A binder at this site on Down syndrome cell adhesion molecule, from Nephilidae, faces a mixed chemical problem. Aromatic rings and prolines offer nonpolar surface to cover, but they lie among charged and polar groups that are costly to remove from water without a new partner.

The target sequence is: MYIFTDQSVGGPLTVPGDETTIIIRGLKPKTRYFFRVKCENALGDSQYGAEVAVTTLEEPPREAPSSVKAVPLSSRSVNVTWQRPLRNDASSSVDGFYVGIKSKGSLEPYTFKSVVLMEGLVQHFEIRNLNRFTEYTIVVQPFNSRGAGPPSEEIEVRTLEFGTYQNIR

The starting binder is a nanobody: QVKLQESGGGLVQPGGSLRLSCASSVPISRLFWMGWYRQAPGKQRELVAGIDLFGKTSYADSVKGRFTISRDDAKNTVFLQMNSLTTEDTAVYYCNAQDPYRFPNARYWGQGTQVTVSS

Predicted starting complex, target first:
């Protein structure tokens, strides 16, 4: 069996003649591979059969968002900013982010909002309808069609007692 | 779809121990949070213990020091070790998971396992 993509990536793999299946490991995700099979025995080789193309599946994002920061905008809202993962190659892409928030010390799990990936490195999202003068923890994780990637570190932010800040940038 | 299956319930004498297991149909490393709830007859379901992806655990006051939640990613299983059981711990115990993959706030429940503490 011979495996190749846009470039040849390996030599033939050999299995015993009574085997009808093989598991090929170490392939890149979301990558097209081409396969051909021939038989070998003491008398010689057959011709290669028809070429078969298979595309491997995408993997969830492998890298967490970085530089996660949050600032209070009002007594009931915060603005969260972060940087998208830098590794957005063919093996692992990012479609968006889950922004999670919960009250500090809560037993319950995070509540998440989905944010579509924006152009540029820096991403942002405003979380509304929070309690006044309340400390929250925030986490951000990337996602794609295969699932969510690693979360960021948790960060803390407290909403204002009252009013709004106009110059938070 | 996340499917959860509890096991390990049963009848135990006061002061005894049980270990509950919750097996997941998906890798538990994908699940942001897992936890145990319980519901006694005539009472509301209550959170007993939880564990998140960061390994942080949380416990209801009524079980602190007696119960321990843990996870085993290789077995796709979350455990609840219950020690020093009393009749007040008699309930159906439910496993719950949060999977942010497709519906980030969706909660998935097992069918429950009965724990009965009596002499």
């Amino acid at each position: 069996m011979y495996i190749f993509t846009d470039q040849s990536v390996g030599g033939p793999l050999t299995v015993p003649g009574d085997e009808t299946t093989i598991i090929i490991r170490g392939l890149k995700p979301k990558t097209r591979y081409f396969f051909r099979v021939k038989c070998e025995n003491a008398l010689g080789d057959s011709q290669y059969g028809a070429e078969v193309a298979v595309t491997t599946l995408e993997e969830p994002p492998r890298e967490a968002p970085s530089s996660v920061k949050a600032v209070p905008l009002s007594s009931r809202s915060v603005n969260v900013t972060w940087q998208r993962p830098l590794r957005n190659d063919a093996s692992s892409s990012v479609d968006g982010f889950y922004v999670g928030i919960k009250s500090k010390g809560s037993l319950e799990p995070y509540t998440f909002k989905s944010v579509v990936l924006m152009e540029g490195l820096v991403q942002h999202f405003e979380i509304r309808n929070l309690n006044r003068f309340t400390e929250y923890t925030i986490v951000v994780q990337p996602f794609n069609s295969r699932g969510a990637g690693p979360p960021s570190e948790e960060i803390e932010v407290r909403t204002l007692e009252f009013g709004t800040y106009q110059n938070i940038r | 779809q996340v499917k959860l299956q509890e096991s390990g319930g049963g009848l135990v004498q006061p002061g005894g121990s049980l270990r509950l297991s919750c097996a997941s149909s998906v890798p538990i490393s994908r699940l942001f949070w897992m936890g145990w709830y319980r519901q006694a007859p005539g009472k509301q379901r209550e959170l007993v213990a939880g564990i998140d992806l960061f390994g942080k655990t949380s416990y209801a006051d009524s079980v602190k020091g007696r119960f321990t939640i843990s996870r085993d990613d290789a077995k796709n299983t979350v455990f609840l070790q219950m020690n020093s059981l009393t009749t007040e711990d008699t309930a159906v115990y439910y496993c719950n998971a949060q999977d942010p993959y497709r519906f980030p706030n969706a909660r998935y429940w097992g069918q429950g396992t009965q724990v009965t503490v009596s002499s």

All structures and binding outcomes here are computational predictions, not measurements. Numbering is sequential along each chain and follows no antibody scheme. Replacements fall in the nanobody's recognition loops, CDR1 to CDR3, and each design is built on and compared with the running best, initially the starting nanobody.

The first design, N105I, replaces a CDR3 asparagine that rests against target F112 and hydrogen-bonds to its backbone. It is computed to be strongly unfavorable. No reliable binding arrangement emerges, plausibly because isoleucine's side chain cannot supply that bond.

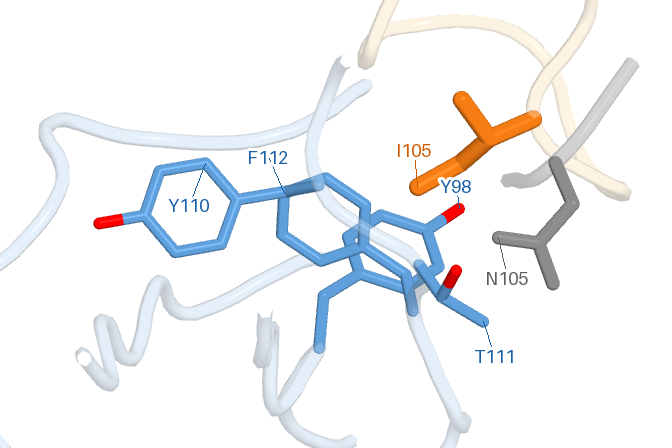
N105I beside target Y110 and F112, with the old side chain gray, the new one orange and target residues blue. Each close-up shows one of several predicted models, with close polar atoms joined by dashes; some don't hold up in repeat predictions, and the text doesn't count them.

F32L+Q98W+N105M changes the same asparagine, CDR1's F32, which touches target Y110, F112, V139 and P151, and CDR3's Q98, which touches target P109 and bonds to the Y110 backbone. The computed effect is strongly unfavorable, leaving placement uncertain. Removing two hydrogen-bonding side chains may contribute.

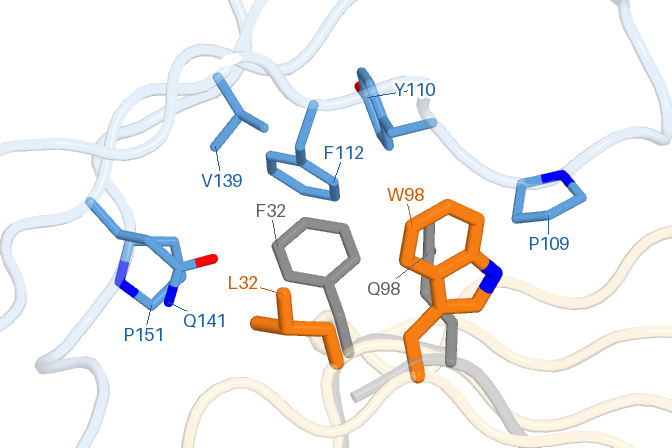
F32L and Q98W near target P109, Y110 and F112.

N105M alone isolates the change at the asparagine bonded to target F112. This too is computed to be strongly unfavorable, with no dependable pose. A flexible nonpolar chain apparently cannot stand in for the amide.

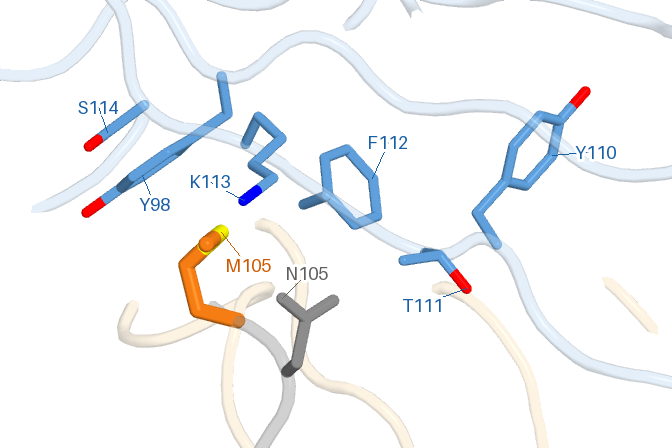
N105M near target F112, K113 and S114.

In CDR2, F54E replaces a ring lying against target V139, P151 and E154. The prediction is strongly unfavorable, and the complex is unresolved. Glutamate probably fits poorly on nonpolar surface beside another acid.

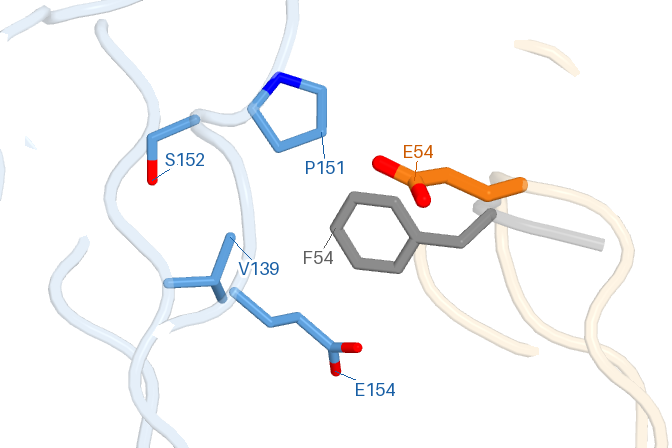
F54E with target V139, P151 and E154.

R107A shortens a CDR3 arginine that leans on target P109. It is computed to be strongly unfavorable, yielding no trustworthy placement. That one contact does not explain so large an effect.

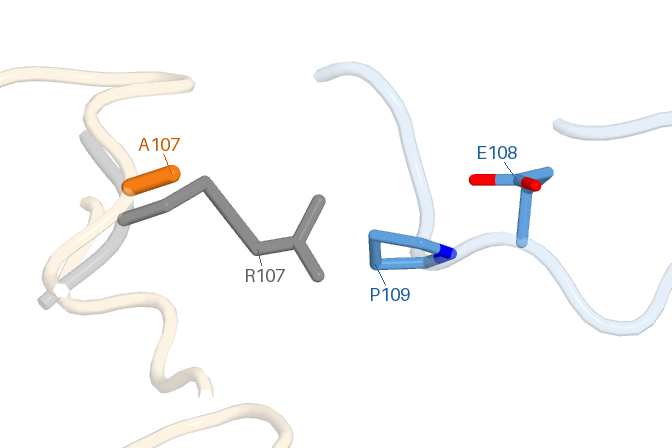
R107A beside target E108 and P109.

F54L+P100Y+Y101I alters the ring over target V139 and P151, a CDR3 proline grazing target Y98 and Q141, and a tyrosine against target R146. Together they are computed to be unfavorable. Y100 reaches target F112 and I101 meets target G147, but L54 keeps only target P151, which binder F32 loses. Thinner coverage there may outweigh the gains.

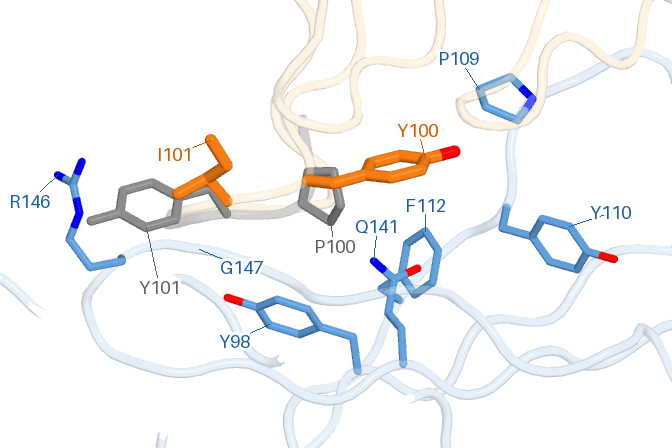
P100Y and Y101I near target F112, R146 and G147.

F32L+F54L+S58A shrinks both rings contacting target V139 and P151, plus a CDR2 serine against target L107. The computed result is unfavorable. A58 retains its contact, but L32 touches only target F112 and Q141, and L54 merely brushes target P151 and S152. Two leucines seem to leave this patch underfilled.

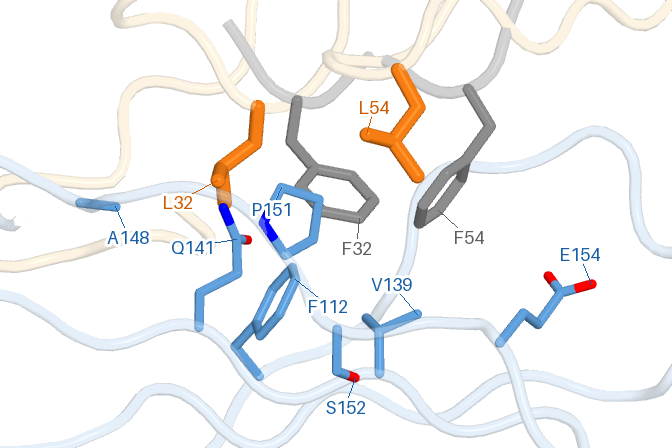
F32L and F54L around target F112, V139 and P151.

N105V puts a small branched side chain where asparagine bonds to the target F112 backbone. Computation finds it strongly unfavorable, without a credible pose. Since valine is close to asparagine in size, lost hydrogen bonding is a likelier cause than bulk.

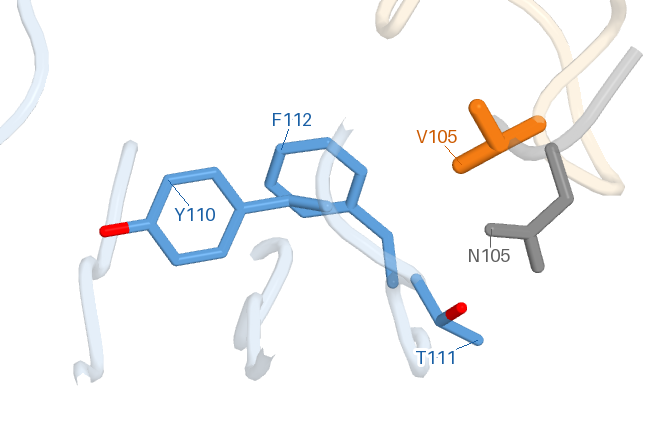
N105V beside target Y110, T111 and F112.

K56Y+Y59P+Y101I replaces a CDR2 lysine salt-bridged to target E154, a tyrosine grazing target L107, and the tyrosine against target R146. The combination is computed to be strongly unfavorable, and no clear arrangement results. Either the lost charge pair or proline's backbone constraint could contribute.

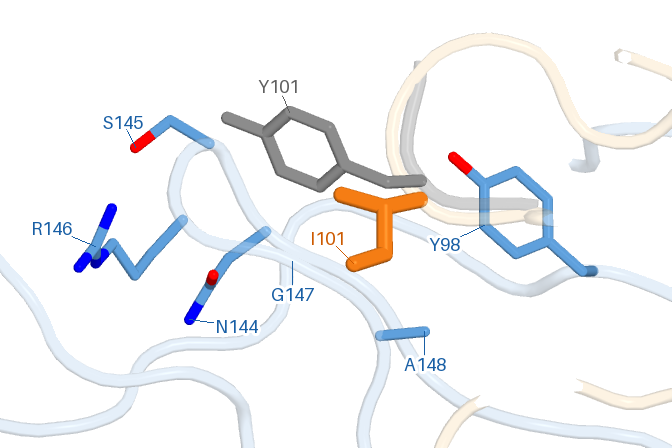
Y101I near target R146, G147 and A148.

R102K exchanges a CDR3 arginine that only skims target Y98. It is computed to be favorable and becomes the running best. The new lysine's backbone hydrogen-bonds to target Y98, and binder Y101 gains target P60. A loop adjustment may outweigh both the nearby positive charge of target R146 and binder F32's lost contact with target Y110.

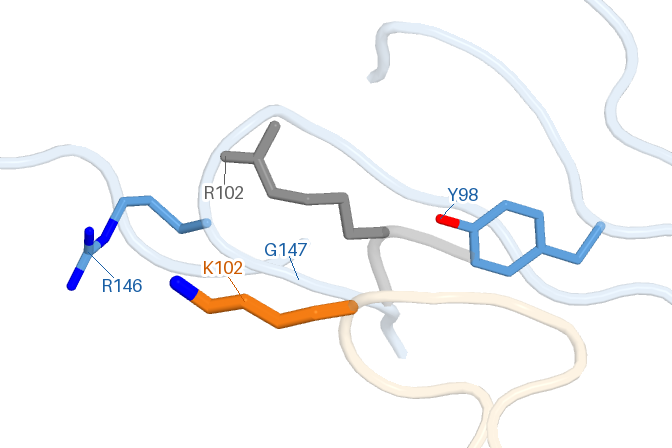
R102K with target Y98, R146 and G147.

With R102K carried forward, F32L+N105S+R107Y changes the ring touching target F112, V139, Q141 and P151, the asparagine bonded to F112, and the arginine on target P109. The computed outcome is strongly unfavorable, with uncertain placement. Serine may be too short to keep the bond, though its effect is not isolated.

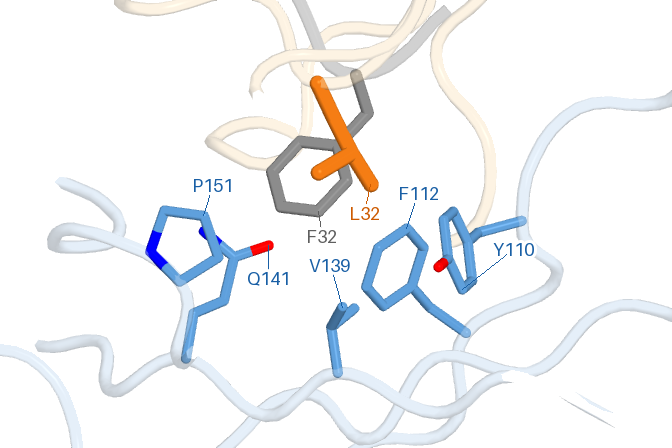
F32L among target F112, V139, Q141 and P151.

W33Y replaces a CDR1 tryptophan resting on target P109. This is computed to be unfavorable. Tyrosine keeps that contact and binder F32 regains target Y110, but binder F32, L47 and Q98 lose target Q141, E108 and F112, respectively. The smaller ring may change how the nanobody sits.

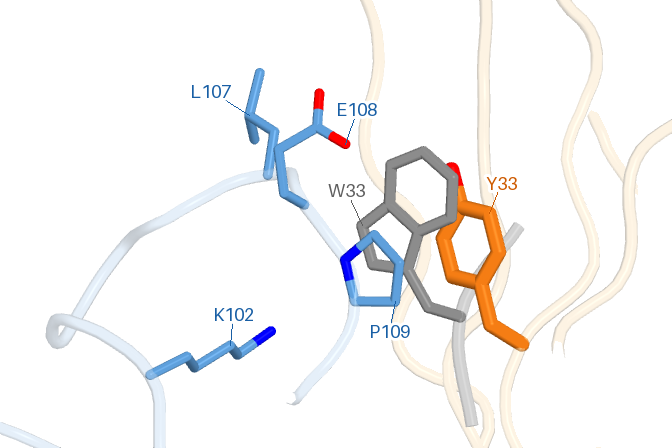
W33Y beside target L107, E108 and P109.

W33D+Y101F+P104I changes that tryptophan, the tyrosine contacting target P60, G147 and A148, and a CDR3 proline against target Y98 and F112. The prediction is strongly unfavorable, with no reliable complex. A small acid replacing a broad ring is a plausible cause, but is not tested alone.

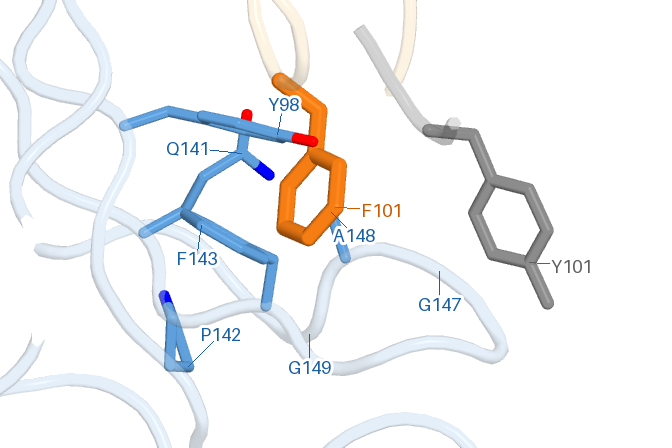
Y101F near target G147 and A148.

S58G+P100N+P104I replaces the serine on target L107 and two prolines on target F112, the second also touching target Y98. Computed to be favorable, all three join R102K in the running best. N100 contacts target Y98 and F112 and hydrogen-bonds to Q141, while I104 extends its reach to target K113 and S114. These gains may offset lighter contact at G58 and losses that include binder K102's backbone bond and R107's packing.

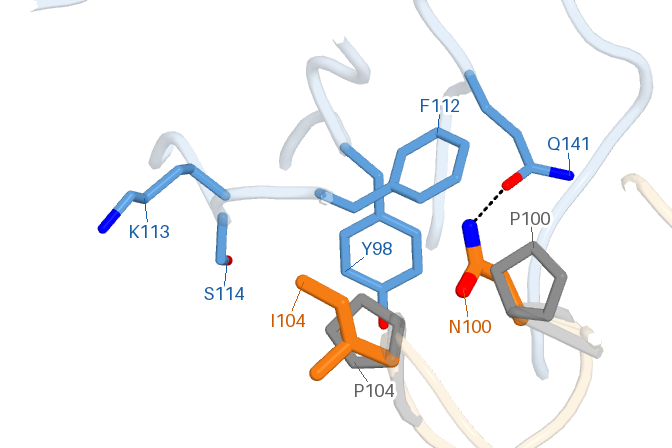
P100N and P104I with target Y98, F112, S114 and Q141.

Y59E+I104T+N105D alters the tyrosine grazing target L107, the newly placed isoleucine, and the asparagine bonded to target F112. It is computed to be strongly unfavorable. E59 remains marginal, T104 keeps only target Y98, D105 just brushes target Y110, and binder N100 loses its bond to target Q141. Reduced nonpolar surface and aspartate's inability to donate a side-chain hydrogen bond may both matter.

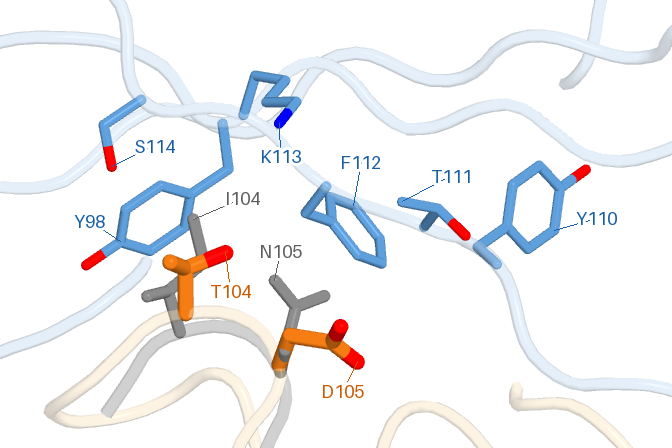
I104T and N105D near target Y98, Y110 and F112.

F32I+D52T+Y101F changes the ring spanning target F112 to P151, a CDR2 aspartate paired with target K102 but close to target E154, and the tyrosine on target P60. The set is computed to be favorable and enters the running best. I32 touches target Y110, F112 and P151, T52 lies against target K102 and Y110, and F101 preserves the P60 contact and a backbone bond to target A148. Binder W33 gains target Y110 and a bond to the E108 backbone. Relieving repulsion while adding packing may repay the lost salt bridge, although no single replacement can take credit.

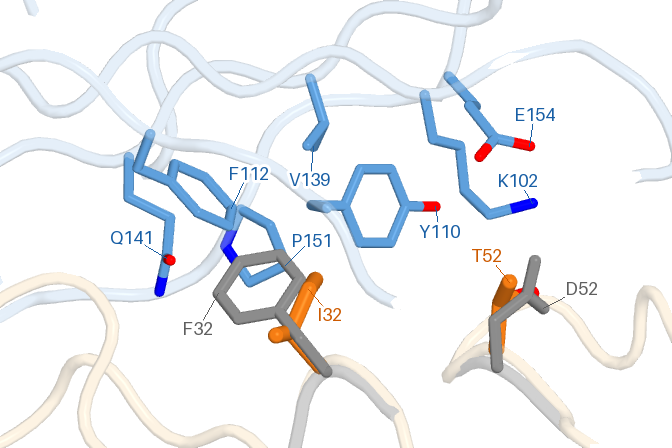
F32I and D52T among target K102, Y110, F112 and E154.

G50Y+L53M+I104F replaces a CDR2 glycine skimming target L107, a leucine on target P151, and the isoleucine contacting target Y98 and F112 through S114. The computed effect is unfavorable. Y50 meets target K102 and L107 and M53 keeps its contact, but F104 loses target S114, and binder W33 loses its bonds to the target L107 and E108 backbone. Added bulk may displace well-fitted neighbors.

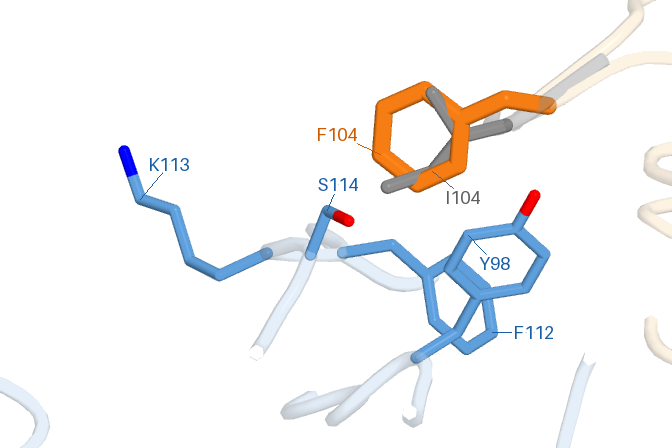
I104F beside target Y98, F112, K113 and S114.

The best design overall carries F32I+D52T+S58G+P100N+Y101F+R102K+P104I and is computed to be strongly favorable relative to the start, with a confidently modelled interface.

Its sequence is: QVKLQESGGGLVQPGGSLRLSCASSVPISRLIWMGWYRQAPGKQRELVAGITLFGKTGYADSVKGRFTISRDDAKNTVFLQMNSLTTEDTAVYYCNAQDNFKFINARYWGQGTQVTVSS

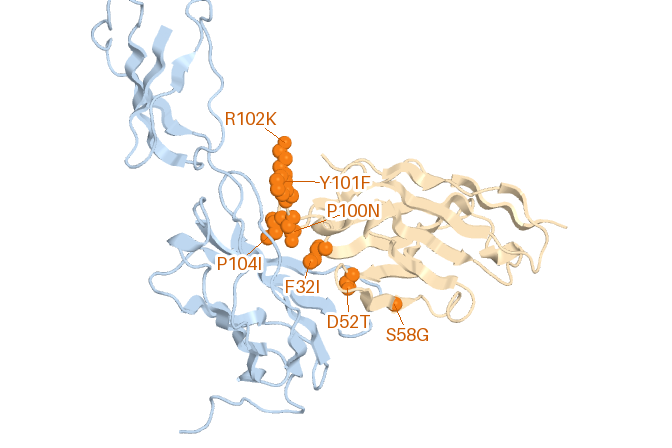
The final complex, with the target pale blue, the binder pale orange and side chains that differ from the start as orange spheres.

The predictions favor a binder that combines nonpolar packing with hydrogen bonds to the target's backbone. The clearest preference is asparagine at binder position 105, bonded to target F112. Binder Q98 and W33 add backbone bonds along target L107 to Y110, and tryptophan fares better than tyrosine at 33. Single replacements also support keeping F54 over target V139 and P151, arginine at 107 and lysine at 102.

With less certainty, since they change in groups, the predictions favor isoleucines at binder positions 32 and 104 around target F112, an amide at 100 facing target Q141, neutral threonine at 52, an aromatic ring at 101, and lysine at 56 opposite target E154. They disfavor nonpolar side chains at 105, an acid at 54, truncation at 107, leucines at both 32 and 54, and added bulk at 50 and 104 together.